A minibinder for endoribonuclease YbeY from Cytomitobacter

The starting design is a 63-residue minibinder with three helices and a short C-terminal strand, modelled against Cytomitobacter YbeY. All structures and binding effects here come from computation, not measurement.

Target sequence: MLSCTNMLIEIKPLPSYAKYWRITTANIPHSLQLAAEYAAKKAIAFKTHMHEQEIHLNVRCIDVRYMKYLNKKHRGKNKITNVLSFSSDVMPDDMKCTRILGDIFVCTKVIEDEALEADKNFEEHFIHMVAHGALHLIGYDHETEEQSKIMQDVEIKLLKTFNIQNPYKIND

Starting binder sequence: PSSALLKLVILFQLYMRAPENIEDFEKEYRKLYSKLTPEQKEAFEKWKKKFKEQMKNAKIWGR

Backbone model:
Amino acid sequence: MLSCTNMLIEIKPLPSYAKYWRITTANIPHSLQLAAEYAAKKAIAFKTHMHEQEIHLNVRCIDVRYMKYLNKKHRGKNKITNVLSFSSDVMPDDMKCTRILGDIFVCTKVIEDEALEADKNFEEHFIHMVAHGALHLIGYDHETEEQSKIMQDVEIKLLKTFNIQNPYKIND
Amino acid sequence: PSSALLKLVILFQLYMRAPENIEDFEKEYRKLYSKLTPEQKEAFEKWKKKFKEQMKNAKIWGR
Repeated sequence: MLSCTNMLIEIKPLPSYAKYWRITTANIPHSLQLAAEYAAKKAIAFKTHMHEQEIHLNVRCIDVRYMKYLNKKHRGKNKITNVLSFSSDVMPDDMKCTRILGDIFVCTKVIEDEALEADKNFEEHFIHMVAHGALHLIGYDHETEEQSKIMQDVEIKLLKTFNIQNPYKIND
Repeated sequence: PSSALLKLVILFQLYMRAPENIEDFEKEYRKLYSKLTPEQKEAFEKWKKKFKEQMKNAKIWGR
């Protein structure tokens, strides 16, 4: 089985040059950060080809202003969203055994609002969104109905290990 | 332990995706860059060109 020992996945603030944007990691309990980091590790473990590499993934919690800015800048959409995932495809030649999968930006306010609207637990929804973003970075997508079903099945299986109910179930 | 090269790659990728506060960015950039060996500087400069090229067509997922 794929080992998680070489994975460095961190939920962390934006670096100091980005201090103008509100950084929200202080609003995320340490236990939730660890659970979400572990969920991302489990998501990435679905790809077995990564066991010989040191894997890095950065998850950054941002406010709604910054999310709107990023979404507009990169996708041309002048609106907020809950998660944006940016893949990284190249590393310097000097770093063959290290891979940066990319950056995941999560907007905790949007996730909080969505959880409230859907009568879901905020912590469970946050873990789901981080895992969802990580699955995109290893190649899962939902452009077709078949792709959606495959990705949803993986998400359900993954979230079950956190005792999180199937987020796609309606009859509760 | 994370190398200065890895930290610099992470810093540059983030800045290119979300540029702001160029003076603070340049300060951190110079700090990390100065720790690189000449070979690492060459590798980083080659990587920057490849990264900028791939950014033009990079897939970005959002909900």

The binder's first helix lies across target I100, D103 and F105, and its third meets the target loop from V90 to D93. Its strand pairs with the target's backbone at S85, placing binder W61 beside target H136. Each step alters the binder and is compared with the best design so far.

The first step makes Q13K and W61L, and the predicted effect is negative. K13 keeps the hydrogen bond to target S88 and adds a salt bridge to D103. L61 preserves the strand pairing but loses the tryptophan's contact with target S87 and L137 and its hydrogen bonds to H136 and D141. Losing that large ring may outweigh the new charge pair. The starting design stays.

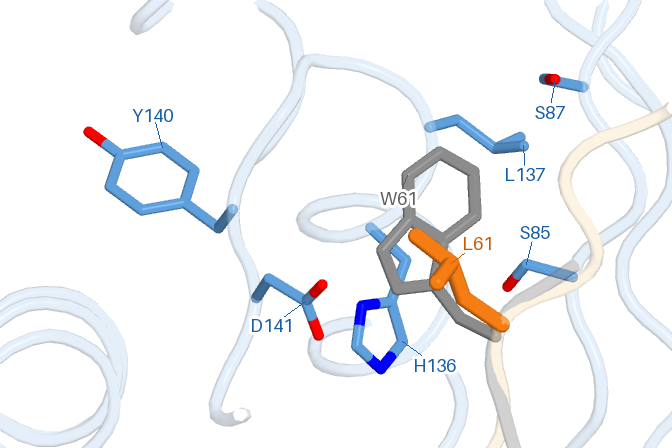
W61L near target S85, H136, L137 and D141, with the old side chain gray, the new one orange and the target's residues blue. Only one of the repeated predictions is pictured each time, with dashes for its possible hydrogen bonds; the text counts only contacts that most of the models share.

R17H and A43S come next, with a positive predicted effect. The arginine had a salt bridge to target D103 and hydrogen bonds to S87 and S88. Histidine instead hydrogen-bonds to D103 and rests against both F86 and F105, so a compact polar ring may suit this aromatic patch. In the third helix, S43 adds a hydrogen bond to target D94 that alanine could not offer. Either change could be responsible, and both are kept.

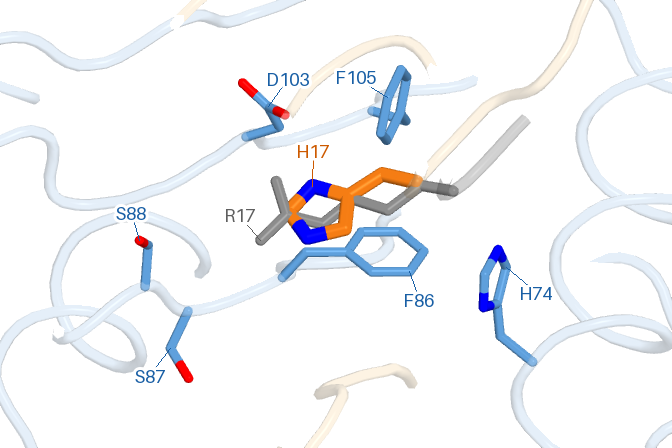
R17H among target H74, F86, D103 and F105.

For P1S with L6W, the predicted effect is negative. Position 1 has no lasting contact before or after. W6 keeps the leucine's neighbours, target H56, M95 and I100, and also reaches T98, while binder K50 loses its salt bridge to target D93. The extra bulk brings no evident benefit, and the pair is dropped.

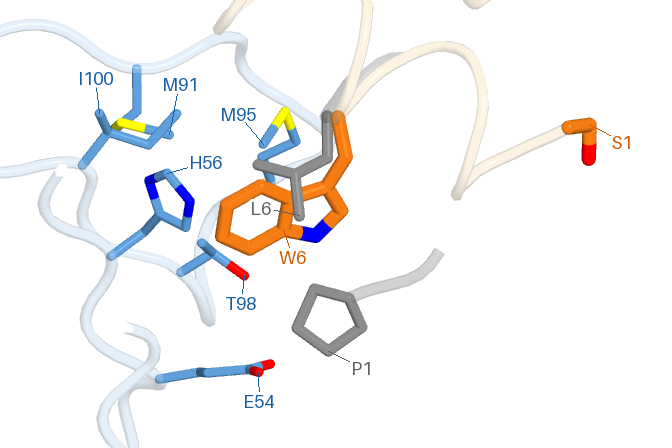
L6W and P1S, with target H56, M95, T98 and I100.

Combining H17K and W61K has a strongly negative predicted effect. Both lysines form salt bridges, K17 with target D103 and K61 with D141. However, position 17 leaves target F105, and position 61 no longer rests against S85, though the backbones still pair. Flexible charged chains seem to be poor substitutes for these rings, and neither is kept.

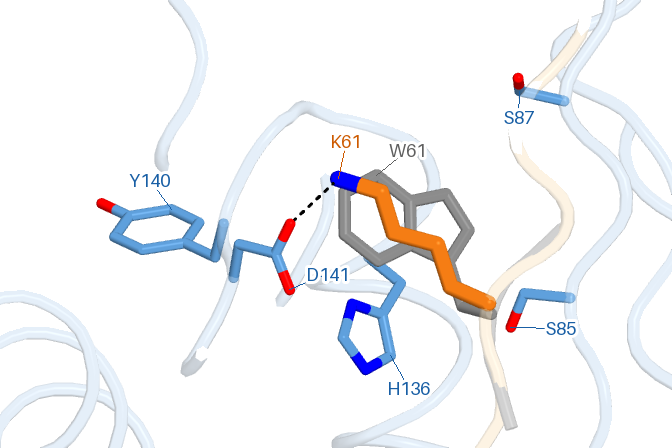
W61K beside target S85, H136 and D141.

The next step, P19I with K50R, is negative in its predicted effect. The proline touched target K73 and made a backbone hydrogen bond to Y66, whereas isoleucine meets target Y17 instead. R50 retains the salt bridge to target D93 and adds contacts at V90 and M91. Binder A18 also leaves target L70, suggesting that proline's rigidity helps position this loop. Both changes are discarded.

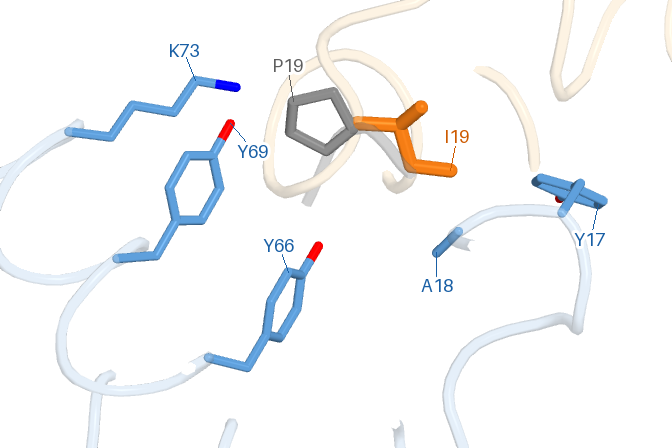
P19I with target Y17, Y66 and K73.

L14A and E20N also give a negative predicted effect. Binder L14 lay against the target's L14, R60 and F105, and alanine is too short to fill that space. Position 20 only grazes the target with either side chain, so the lost hydrophobic packing is the likelier cause. The best design so far stands.

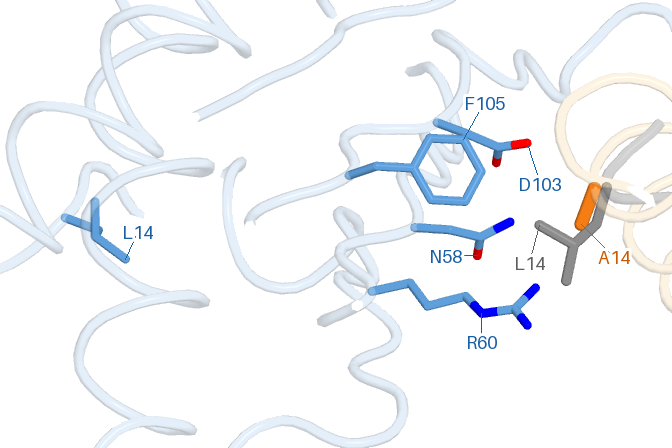
L14A near the target's L14, R60 and F105.

With A18L and W61L, the predicted effect is strongly negative. A18 nestled among target Y66, L70 and F105, but leucine leaves that site for target Y17, probably for lack of room. Nearby, binder H17 loses its hydrogen bonds to target H74 and D103, and binder Q13 loses its bond to S88. L61 still pairs with target S85 but no longer lies against it. The two contributions cannot be separated, and the pair is rejected.

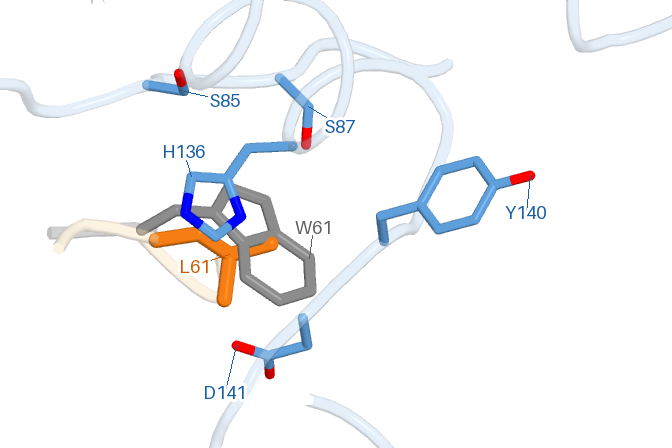
W61L beside target S85, H136 and D141.

E20K together with R63I has an essentially neutral predicted effect. Position 20 stays at the fringe despite its reversed charge. I63 keeps the backbone hydrogen bond to target T81 and the contact with N82, while giving up V83, M129 and H132. Those arginine contacts may contribute little. Neither change is adopted.

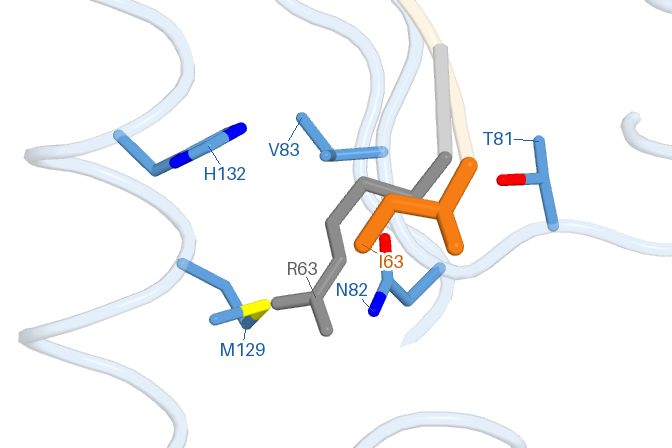
R63I with target T81, N82, M129 and H132.

The predicted effect of D24E and Q54Y is positive. Position 24 goes from brushing the target to having no stable contact. Q54 hardly reached target V90, but tyrosine lies along the stretch from S87 to V90 and hydrogen-bonds to S87. A broad ring with a polar tip plausibly suits this partly polar surface, although it is not tested alone. Both changes carry forward.

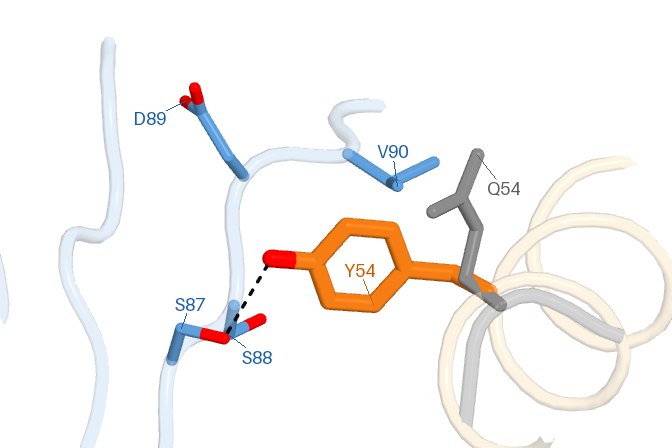
Q54Y along target S87, S88, D89 and V90.

I60D and R63Q follow, and their predicted effect is negative by a wide margin. I60 sat against target H74, R75 and F86. Aspartate loses H74 and puts a charge beside the phenylalanine without forming a salt bridge to R75. Q63 leaves target M129 and H132 but gains backbone pairing with V83. Since replacing R63 appeared tolerable earlier, the loss of hydrophobic I60 is the stronger suspect. The pair is dropped.

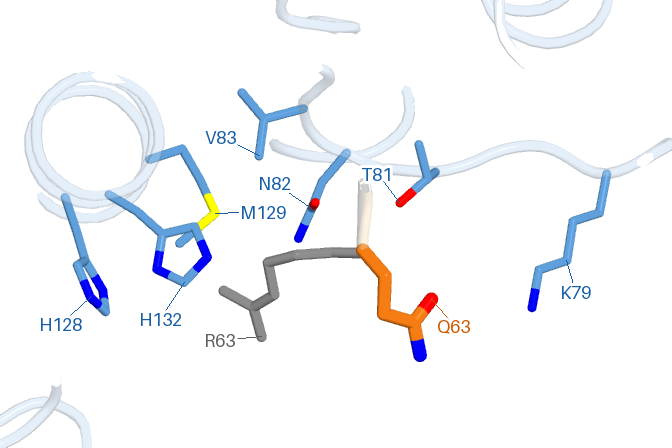
R63Q near target T81, V83, M129 and H132.

Making Y54F and G62M yields a negative predicted effect. Without the hydroxyl, F54 loses the hydrogen bond to target S87 and the contact with D89. M62 reaches target R75, K79, T81 and L84, where glycine made little contact, but binder R63 loses its backbone bond to T81. Either lost hydrogen bond could matter, and neither change is kept.

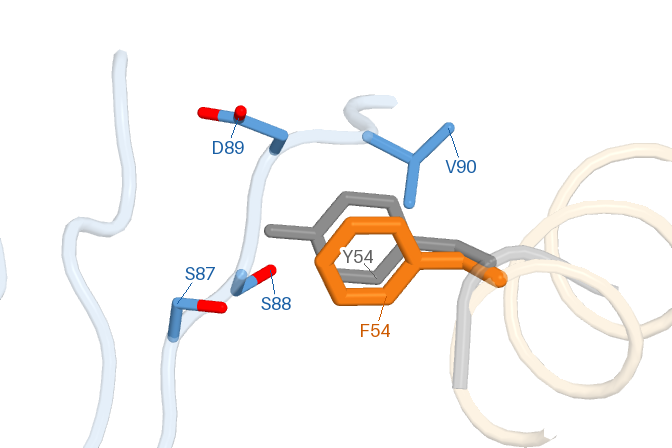
Y54F beside target S87, S88, D89 and V90.

For W47F and A58M, the predicted effect is again negative. Phenylalanine still covers target V90, M91 and P92, but lacks the indole NH that bonded to the V90 backbone. Binder K46 also loses its salt bridge to target D93. M58 gains contact with target F86, apparently too little to compensate, so the design stays as it was.

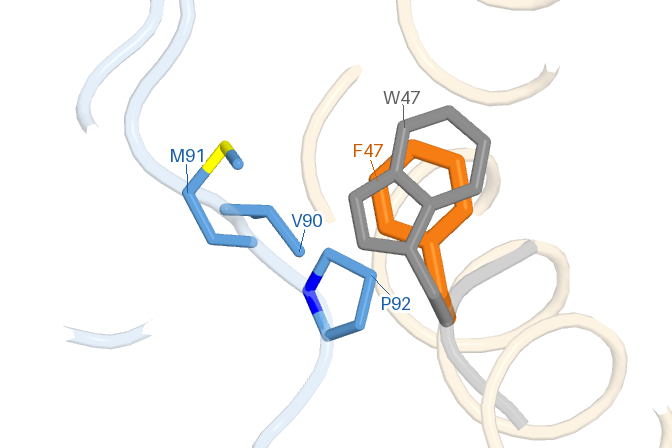
W47F against target V90, M91 and P92.

W47M paired with Y54R is negative in predicted effect as well. Like phenylalanine, M47 keeps the packing but loses the hydrogen bond to target V90. R54 touches only V90, giving up the tyrosine's hold on target S87 through D89. The result fits a preference for hydrogen-bonding rings at these positions, and both original rings remain.

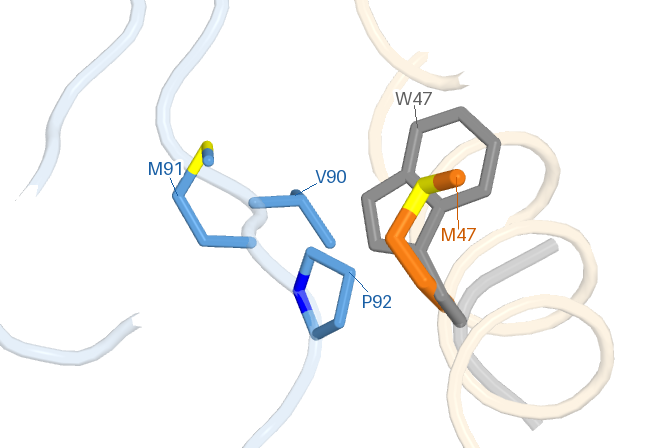
W47M against target V90, M91 and P92.

A step with L6F and K59R has a negative predicted effect. F6 meets the same target residues as leucine, and R59 retains the salt bridges to target D141 and E143. Elsewhere, binder I10 leaves target H56 and binder K46 loses its link to D93, though other contacts appear. The contacts offer no clear explanation, and the changes are set aside.

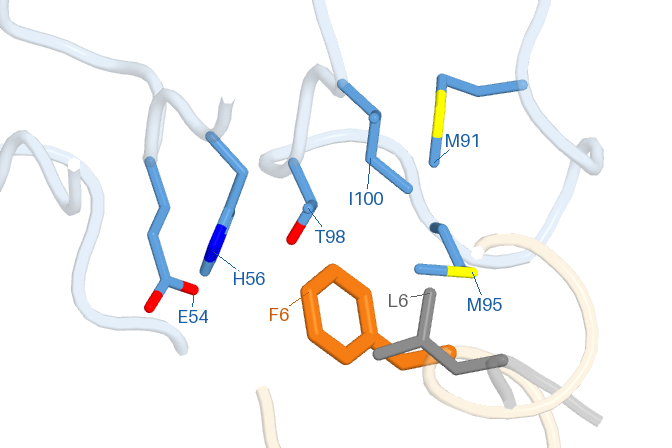
L6F with target H56, M95, T98 and I100.

L5Y and Y54L produce a negative predicted effect. Y5 extends the leucine's contact with target M95 to P92 and D94, hydrogen-bonding to the latter. L54, however, retains only target V90 and loses the bond to S87. As with the other replacements of Y54, the missing tyrosine is a plausible cause. Neither change is retained.

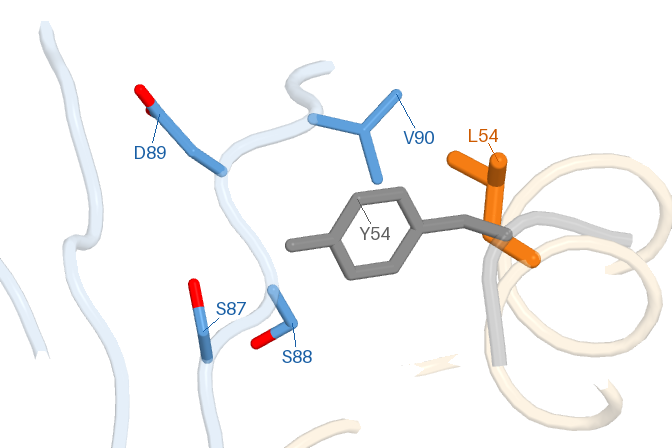
Y54L near target S87, S88, D89 and V90.

With F12Y and A58Q, the predicted effect is positive. Position 12 has no persistent target contact in either form. Where alanine only skimmed target S87, Q58 lies against F86 and hydrogen-bonds to the S87 backbone, which methionine did not do. Binder Y54 gains bonds to the target backbone at S87 and S88, and binder E20 forms a salt bridge with target R60. This network may outweigh binder K59's lost salt bridges to target D141 and E143. Both changes are kept.

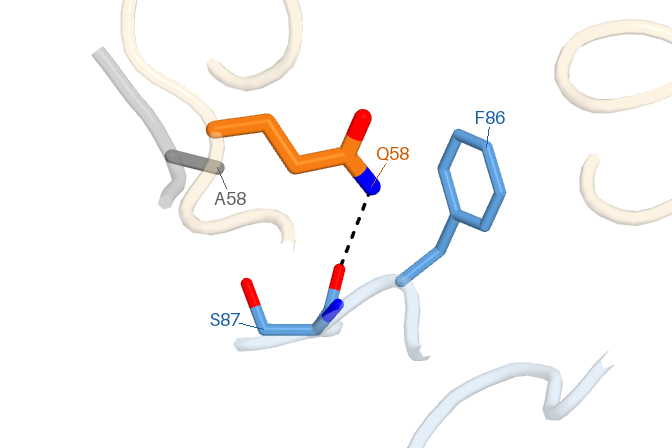
A58Q beside target F86 and S87.

This is the best design overall, carrying F12Y, R17H, D24E, A43S, Q54Y and A58Q. Its interface is modelled with confidence, and its predicted binding is far better than the starting design's.

Final binder sequence: PSSALLKLVILYQLYMHAPENIEEFEKEYRKLYSKLTPEQKESFEKWKKKFKEYMKNQKIWGR

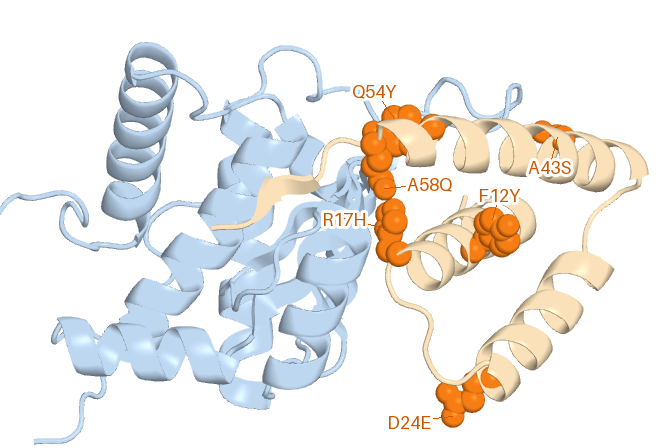
The whole final complex, with the target pale blue, the binder pale orange and the side chains that differ from the start as orange spheres.

The predictions favor a binder that follows the target from S85 to P92, combining packing with hydrogen bonds. On the binder, that means W61 in the paired strand, hydrophobic I60 beside it, an amide at 58, and rings that can donate hydrogen bonds at 47 and 54. Around target F105, they favor histidine at binder position 17, leucine at 14, a small residue at 18 and proline at 19. Serine at 43 offers a bond to target D94, while binder positions 20 and 63 appear more tolerant.

Because every step pairs two changes, these preferences are inferences. They argue against extra bulk at binder positions 6 and 18, a charge at 60, and giving up the rings at 17, 47, 54 or 61, even for a new salt bridge.